User: The target is the proteinase inhibitor I42 chagasin domain-containing protein from Peteryoungia ipomoeae.

Target sequence: MPLEPEGNFLKTVLVTDADDETLITADLGDVLLVELEENPTTGYRWELTEKGDLPLVTSGFTPPADTAPGAGGLRRFSFDADTAVEHRLIFRLQRAWERPDQFIKSFKVIVRVRDN

Starting minibinder: SEEIDRLLKIRYGYYKWFQSQGYKVEWIDDENGDLDHIKLTKIMKDGRIRIVIIYIENIKNFDSYEEFLKYVVEKLRENAIEILKQ

Predicted structure:
């Protein structure tokens, strides 16, 4: 019974709020998709503060589905896992008009990219 | 802060209307992390995918959200074709 289901196939590795302060394993060539909850009415936005050598491909925001009343949406960041090393990703939930040290929440993961 | 308030209104003020019309709504940033465009995506009954792109620079030229909404609705009617028309 394999613990690593695919190894040789390109895939999207989903990273969410629940993965905070964990190690994420990806394979070379994978896409890393980070999705973090954000309530746009508060002015707080997730900002990427450290990405190591992981290239950020795109980022943006997706509002809650029309069936999820009152929920916040998802701030999304897409990276290419193109270097087989460990990378540190750090995000902070902050308002752009306040000092950076006034963030109210942080999110951090270590991404280990394997060359299988 | 006035620019930030404007962006929050764009993000919040009309996405539910588009969702009610069957669209997935996405705010897409540029390489600097600033809002670049809004992408609206709908799977049509026949399986075709309709995509509408609204660049934020076009939004800044409107005097109100009502005028902006009229523009977006017109774009949906004009460019609501299978793939990647603007």
């Amino acid at each position: 019974m394999p613990l690593e289901p695919e190894g040789n196939f390109l895939k999207t590795v989903l990273v969410t709020d629940a993965d905070d302060e964990t190690l994420i394993t990806a394979d070379l060539g994978d896409v890393l998709l980070v999705e973090l909850e954000e309530n746009p009415t508060t002015g707080y936005r997730w900002e990427l503060t450290e990405k190591g050598d992981l290239p950020l491909v795109t980022s943006g925001f997706t509002p809650p589905a029309d069936t999820a009343p009152g929920a916040g949406g998802l701030r999304r960041f897409s990276f290419d896992a193109d270097t087989a090393v460990e990378h540190r990703l750090i995000f902070r939930l902050q308002r752009a008009w306040e000092r950076p040290d006034q963030f109210i929440k942080s999110f951090k993961v270590i991404v280990r990219v394997r060359d299988n | 802060s006035e620019e930030i308030d404007r962006l929050l209104k764009i993000r919040y003020g009309y996405y539910k209307w588009f969702q009610s019309q069957g669209y997935k709504v996405e705010w897409i940033d540029d390489e600097n992390g600033d809002l670049d465009h809004i992408k609206l995506t709908k799977i049509m009954k026949d399986g075709r995918i309709r995509i509408v792109i609204i660049y934020i620079e076009n939004i800044k030229n409107f005097d109100s959200y009502e005028e902006f909404l009229k523009y977006v609705v017109e774009k949906l009617r004009e460019n609501a074709i299978e793939i990647l028309k603007q």

Advisor: Every structure and every gain, loss or tie described here is computed rather than measured.

User: What do the binder swaps Glu26→Asn, Ile28→Trp and Lys39→Glu do?

Advisor: Predicted binding is much stronger, and this becomes the template. The starting design has no reliable placement on the target. Now, on the binder's first strand, Asn26 hydrogen-bonds to target Thr62 and Trp28 lies against target Arg76, while Glu39 on the second strand makes no lasting contact. The swaps share the credit.

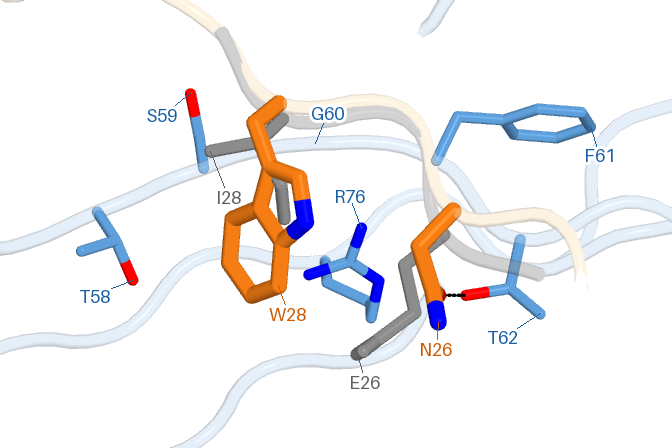
Ile28→Trp and Glu26→Asn near target Thr62 and Arg76, with old side chains gray, new ones orange and target residues blue. Dashes in these pictures mark polar contacts in a single prediction; the text goes by what most predictions agree on, which may be fewer bonds.

User: What about Leu8→Pro?

Advisor: Predicted affinity falls sharply. Leu8, in the first helix, rests on target Thr41 and Thr42, and proline does not. The binder shifts and neighboring helix contacts go, plausibly because proline disrupts helices.

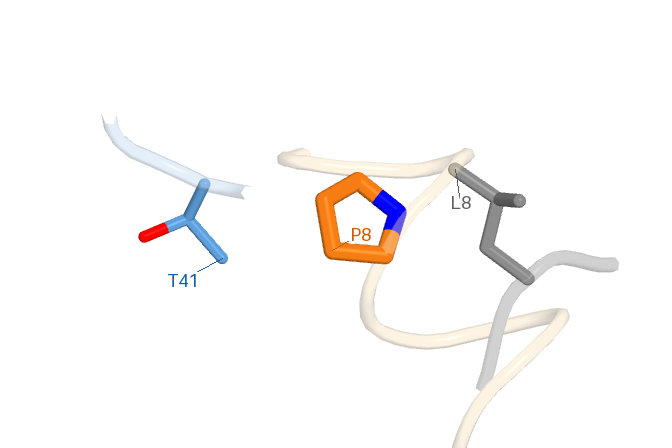
Leu8→Pro by target Thr41, with the old binder overlaid on the new pose.

User: Arg11→Tyr, Asp34→Pro and Tyr65→Arg?

Advisor: The variant comes out far behind in the prediction, with no dependable pose. In the template, Arg11 hydrogen-bonds to target Pro40's backbone, Asp34 grazes target Arg45, and Tyr65, on the second helix, meets target Ala96 and Trp97. Any of these changes could be responsible.

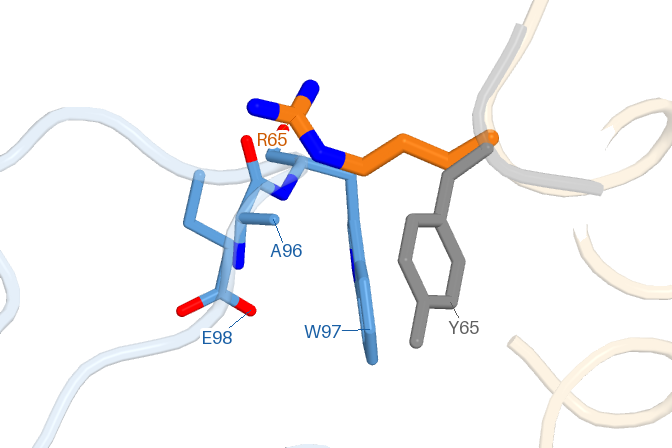
Tyr65→Arg overlaid near target Ala96 and Trp97.

User: Leu8→Pro with Trp27→Glu?

Advisor: Predicted binding is reduced. Glu27 keeps tryptophan's backbone hydrogen bonds to target Phe61 and Arg76, but Pro8 again loses leucine's contacts, and binder Lys16 loses its salt bridge to target Asp66. Proline is the likelier culprit, given its effect alone.

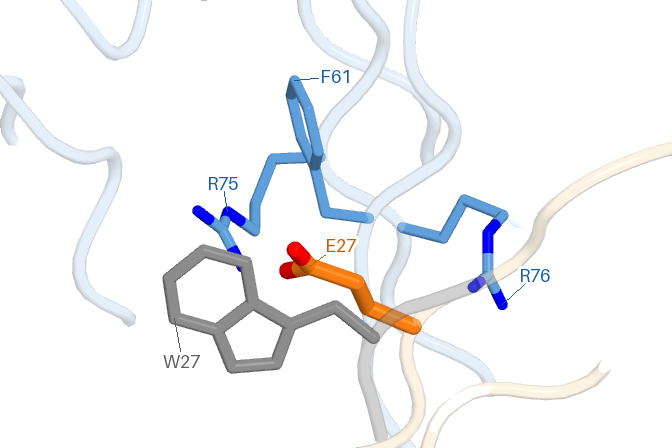
Trp27→Glu beside target Phe61, Arg75 and Arg76.

User: His37→Tyr?

Advisor: This is expected to be a much weaker binder. Neither residue at this second-strand position holds the target, yet the pose moves and binder Arg11, Tyr12 and Lys16 lose contacts. The local contacts don't explain why.

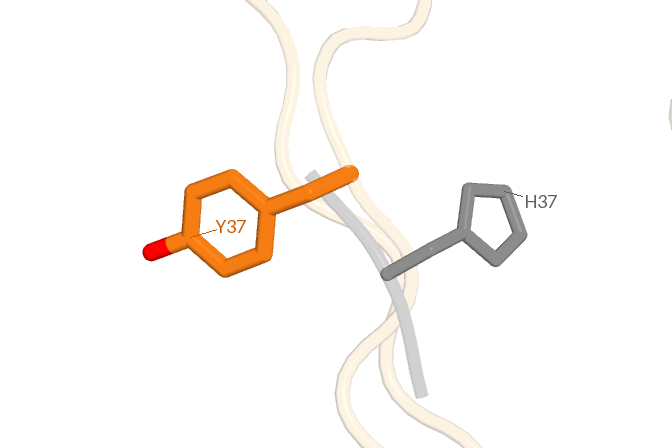
His37→Tyr, with no target residue close enough to draw.

User: Ile4→Leu and Asp5→Glu?

Advisor: Predicted binding is improved, and both swaps enter the template. Leu4 sits against target Trp97 as isoleucine does, and neither acid at position 5 has a steady partner. Both new residues favor helices more than the old ones, which may help.

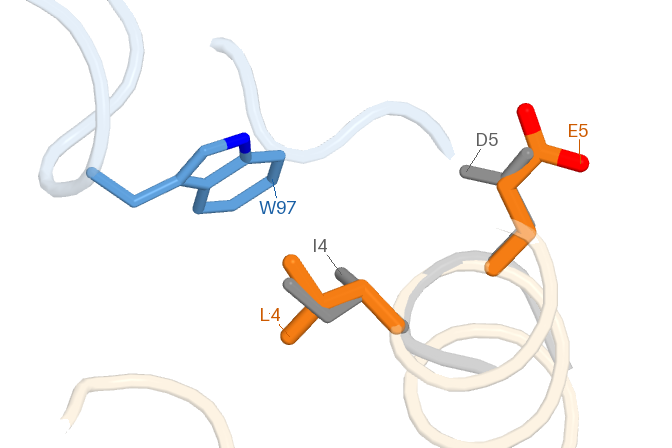
Ile4→Leu and Asp5→Glu near target Trp97.

User: Tyr12→Thr and Gln19→Met?

Advisor: Predicted affinity drops steeply, and the placement becomes uncertain. Tyr12's ring covers target Pro40, Thr41 and Pro64, while Gln19 hydrogen-bonds to that Pro64's backbone. Threonine is probably too short for the first job, and methionine cannot donate the bond.

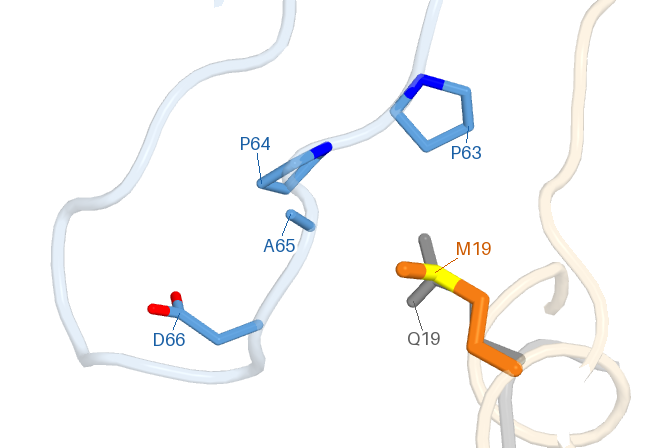
Gln19→Met near target Pro64 and Asp66.

User: Tyr15→Arg and Lys16→Gln?

Advisor: Predicted binding is far weaker, without a trustworthy pose. The pair removes a ring lying against target Pro40 and Pro63 and the charge that pairs with target Asp66. Aromatic rings suit proline surfaces, though either loss could matter.

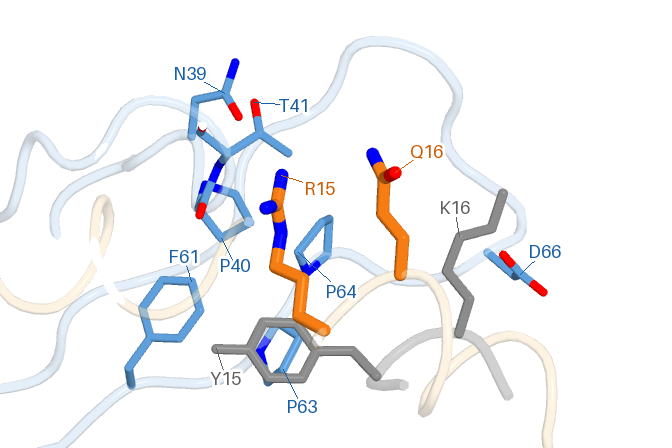
Tyr15→Arg and Lys16→Gln overlaid near target Pro40, Pro63 and Asp66.

User: Asp29→Ala and Tyr65→Trp?

Advisor: These come out well behind in the prediction, leaving the binder's position unresolved. Asp29 forms a salt bridge with target Arg45 and bonds to target Ser59 through both backbone and side chain. Alanine lacks that carboxylate, and the bulkier Trp65 may also fit poorly against target Ala96 and Trp97.

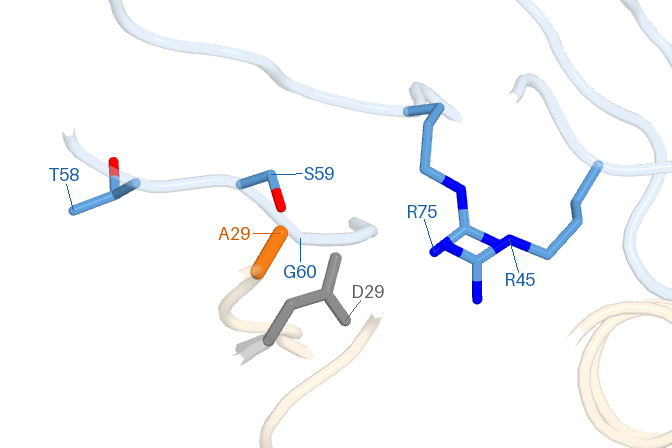
Asp29→Ala overlaid near target Arg45 and Ser59.

User: Asn26→Trp and Gly33→Asp?

Advisor: Predicted affinity falls. Trp26 spreads over target Gly60, Phe61, Thr62 and Arg76 but gives up asparagine's hydrogen bond, and neighboring Trp27 loses contacts. Asp33, in a loop, lacks glycine's backbone bond to target Arg45. The broader contact apparently does not compensate.

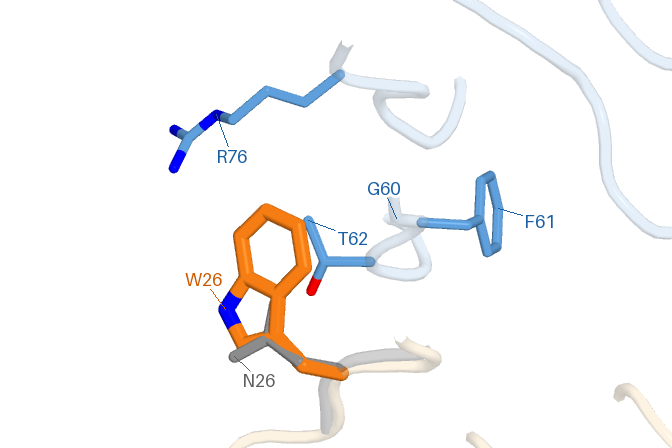
Asn26→Trp beside target Gly60, Phe61, Thr62 and Arg76.

User: Leu8→Pro, Tyr12→Ser and Trp27→Glu?

Advisor: Predicted binding is greatly reduced, and no convincing pose emerges. Leu8 and Tyr12 both lean on target Thr41, so replacing them probably strips the helix of its grip. Glu27, replacing a ring against target Phe61 and Pro63, cannot be judged separately.

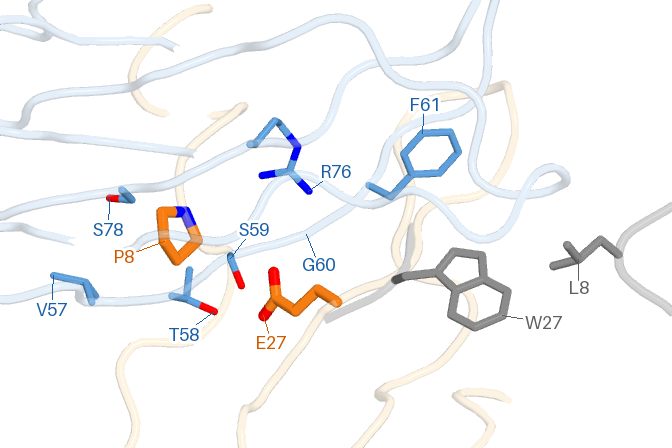
Trp27→Glu and Leu8→Pro, with target residues including Phe61 and Arg76.

User: Gln19→Lys, Val25→Ala and Asp29→Gly?

Advisor: A much weaker binder is expected, with its docking uncertain. The swaps replace Gln19's bond to target Pro64, shrink the side chain touching target Pro63, and remove the acid facing target Arg45. Glycine may also loosen the strand.

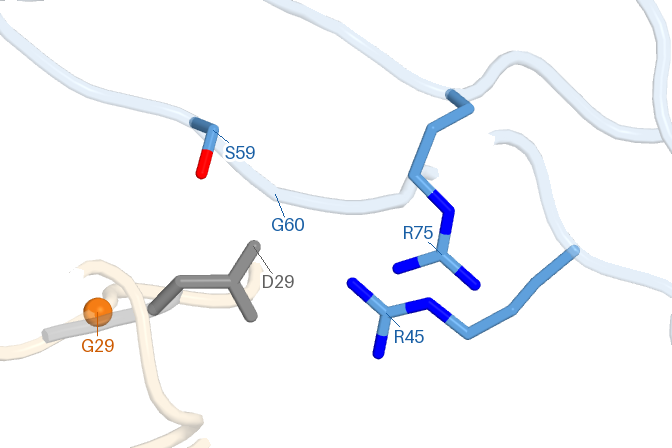
Asp29→Gly overlaid near target Arg45 and Ser59.

User: Val25→Gln and Trp27→Thr?

Advisor: Predicted affinity falls a long way, and the pose is unreliable. Val25 and Trp27 both touch target Pro63, and Trp27 also meets target Phe61. Making both polar may leave that hydrophobic patch poorly covered.

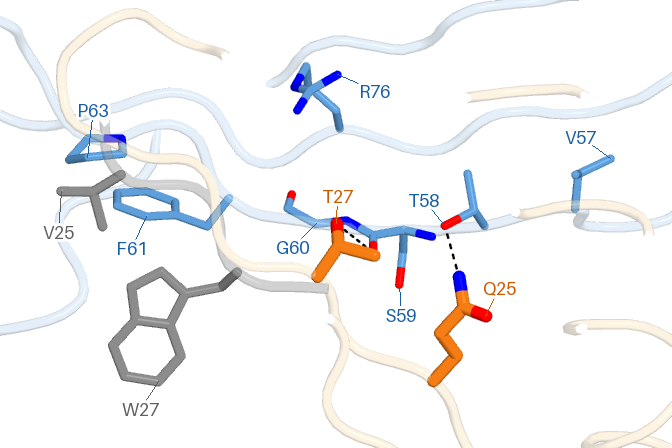
Trp27→Thr and Val25→Gln near target Phe61 and Pro63.

User: Trp27→Phe and Gly33→Tyr?

Advisor: Predicted binding is essentially unchanged, so the template stays. Phe27 reproduces tryptophan's contacts, suggesting that the larger ring is dispensable. Tyr33 keeps the backbone bond to target Arg45 and reaches target Leu48 and Leu56, with no net gain.

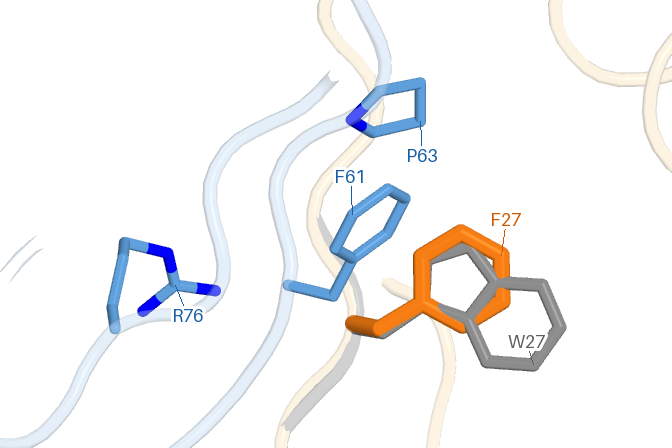
Trp27→Phe beside target Phe61, Pro63 and Arg76.

User: Asn26→Glu?

Advisor: Predicted binding is much weaker. Restoring the starting glutamate loses the hydrogen bond to target Thr62 and leaves only glancing contacts. This lone swap shows that position 26 matters, probably because a short, neutral amide fits that bond.

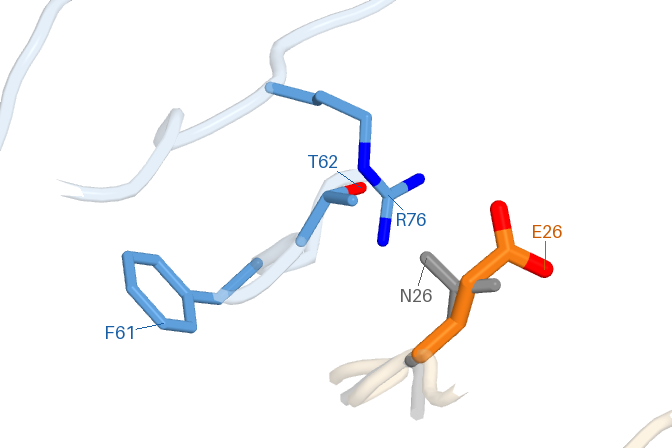
Asn26→Glu beside target Phe61, Thr62 and Arg76.

User: Leu4→Phe and Leu8→His?

Advisor: The pair lands far behind in the prediction. Phe4 still meets target Trp97, and His8 keeps target Thr41 while adding target Gly43 and Trp97. The contacts don't explain the drop, though rigid rings may fit less well than leucines.

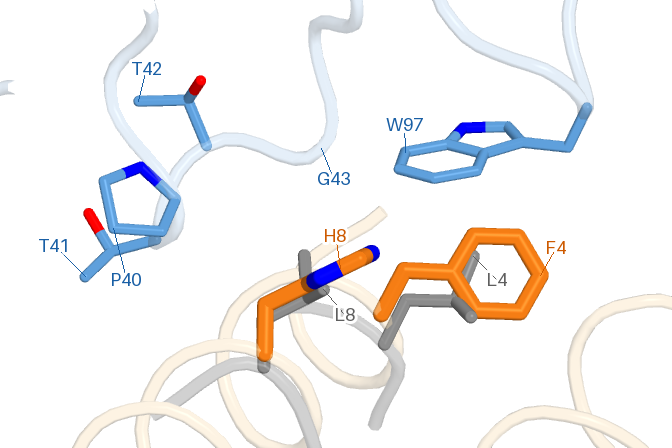
Leu8→His and Leu4→Phe near target Thr41, Gly43 and Trp97.

User: Leu4→Ile, Lys16→Val and Trp28→His?

Advisor: Predicted binding is weaker. Ile4 still touches target Trp97, but Val16 trades the salt bridge with target Asp66 for contact with target Thr67. His28 only brushes target Ser59 and Gly60, losing tryptophan's broad face against target Arg76. No single swap can be blamed.

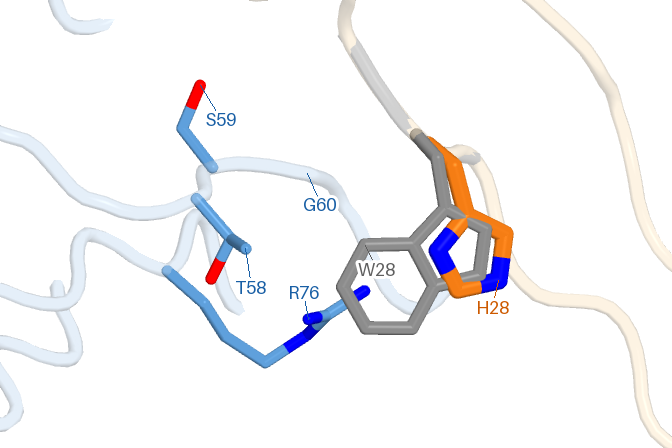
Trp28→His near target Ser59, Gly60 and Arg76.

User: Leu4→His and Leu8→Arg?

Advisor: Predicted affinity is far lower. The leucines' contacts with target Trp97 and Thr41 vanish, the binder moves, and its Arg11 and Tyr12 lose contacts too. This helix face seems to need nonpolar side chains here.

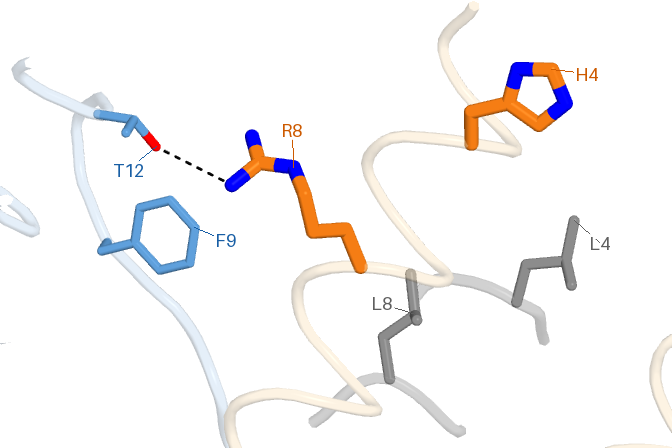
Leu8→Arg and Leu4→His near target Phe9 and Thr12, with the old binder overlaid on the new pose.

User: Trp27→Glu?

Advisor: It comes out ahead in the prediction and becomes the template. Glu27 gives up target Pro63 but keeps the backbone bonds and Phe61 contact, and adds a salt bridge to target Arg75. Binder Lys9 gains target Thr41 and Tyr12 gains target Phe61, while Arg11, Tyr12 and Lys16 lose their links to target Pro40, Pro64 and Asp66, respectively. The new charge pair plausibly drives the gain, which the accompanying swaps may have masked in earlier rounds.

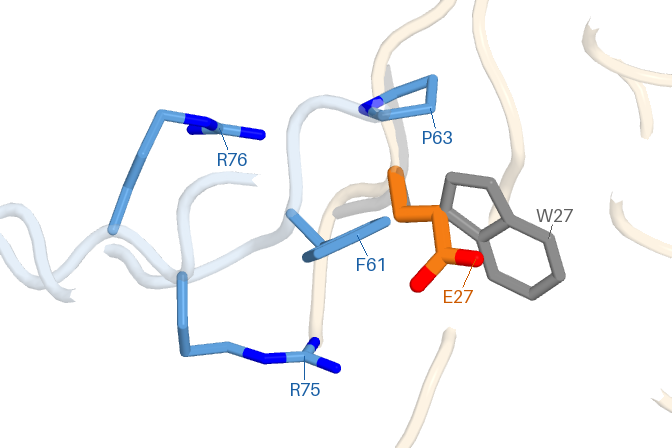
Trp27→Glu beside target Phe61, Pro63, Arg75 and Arg76.

User: Which design is best overall?

Advisor: That template, with predicted binding far stronger than the start and a confidently modelled interface. It carries Ile4→Leu, Asp5→Glu, Glu26→Asn, Trp27→Glu, Ile28→Trp and Lys39→Glu.

Final sequence: SEELERLLKIRYGYYKWFQSQGYKVNEWDDENGDLDHIELTKIMKDGRIRIVIIYIENIKNFDSYEEFLKYVVEKLRENAIEILKQ

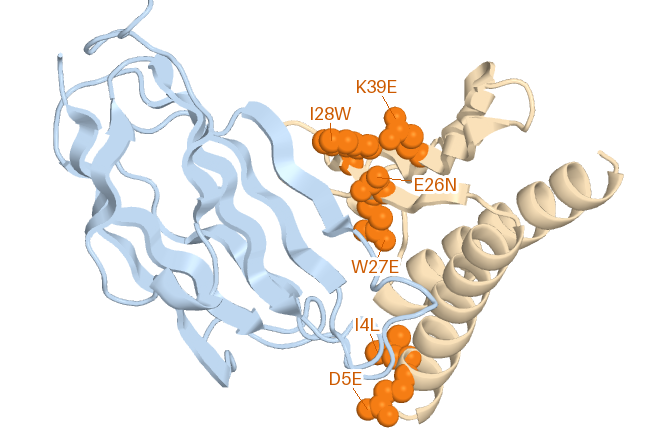
The final complex, with the target pale blue, the binder pale orange and side chains that differ from the start as orange spheres.

User: What does this target want from a binder?

Advisor: The predictions favor a binder strand paired with the target's backbone at Ser59 and Phe61. Along it, Val25 covers target Pro63, Asn26's amide bonds to target Thr62, and Trp28's ring lies against target Arg76. The acids Glu27 and Asp29 pair with target Arg75 and Arg45.

On the helices, they favor leucines at 4 and 8 against target Trp97 and Thr41, tyrosines at 12 and 15 over target Pro40 and Pro63, and Tyr65 against target Ala96 and Trp97. Gln19 bonds to the target's loop backbone, and in the final model Glu5 pairs with target Arg95. Many of these positions change only in combination, so their individual importance is uncertain.

The clearest things to avoid are proline at 8, glutamate at 26 and tyrosine at 37. Combined swaps also argue against rings or polar residues at 4 and 8, shrinking Tyr12, and removing Asp29's charge.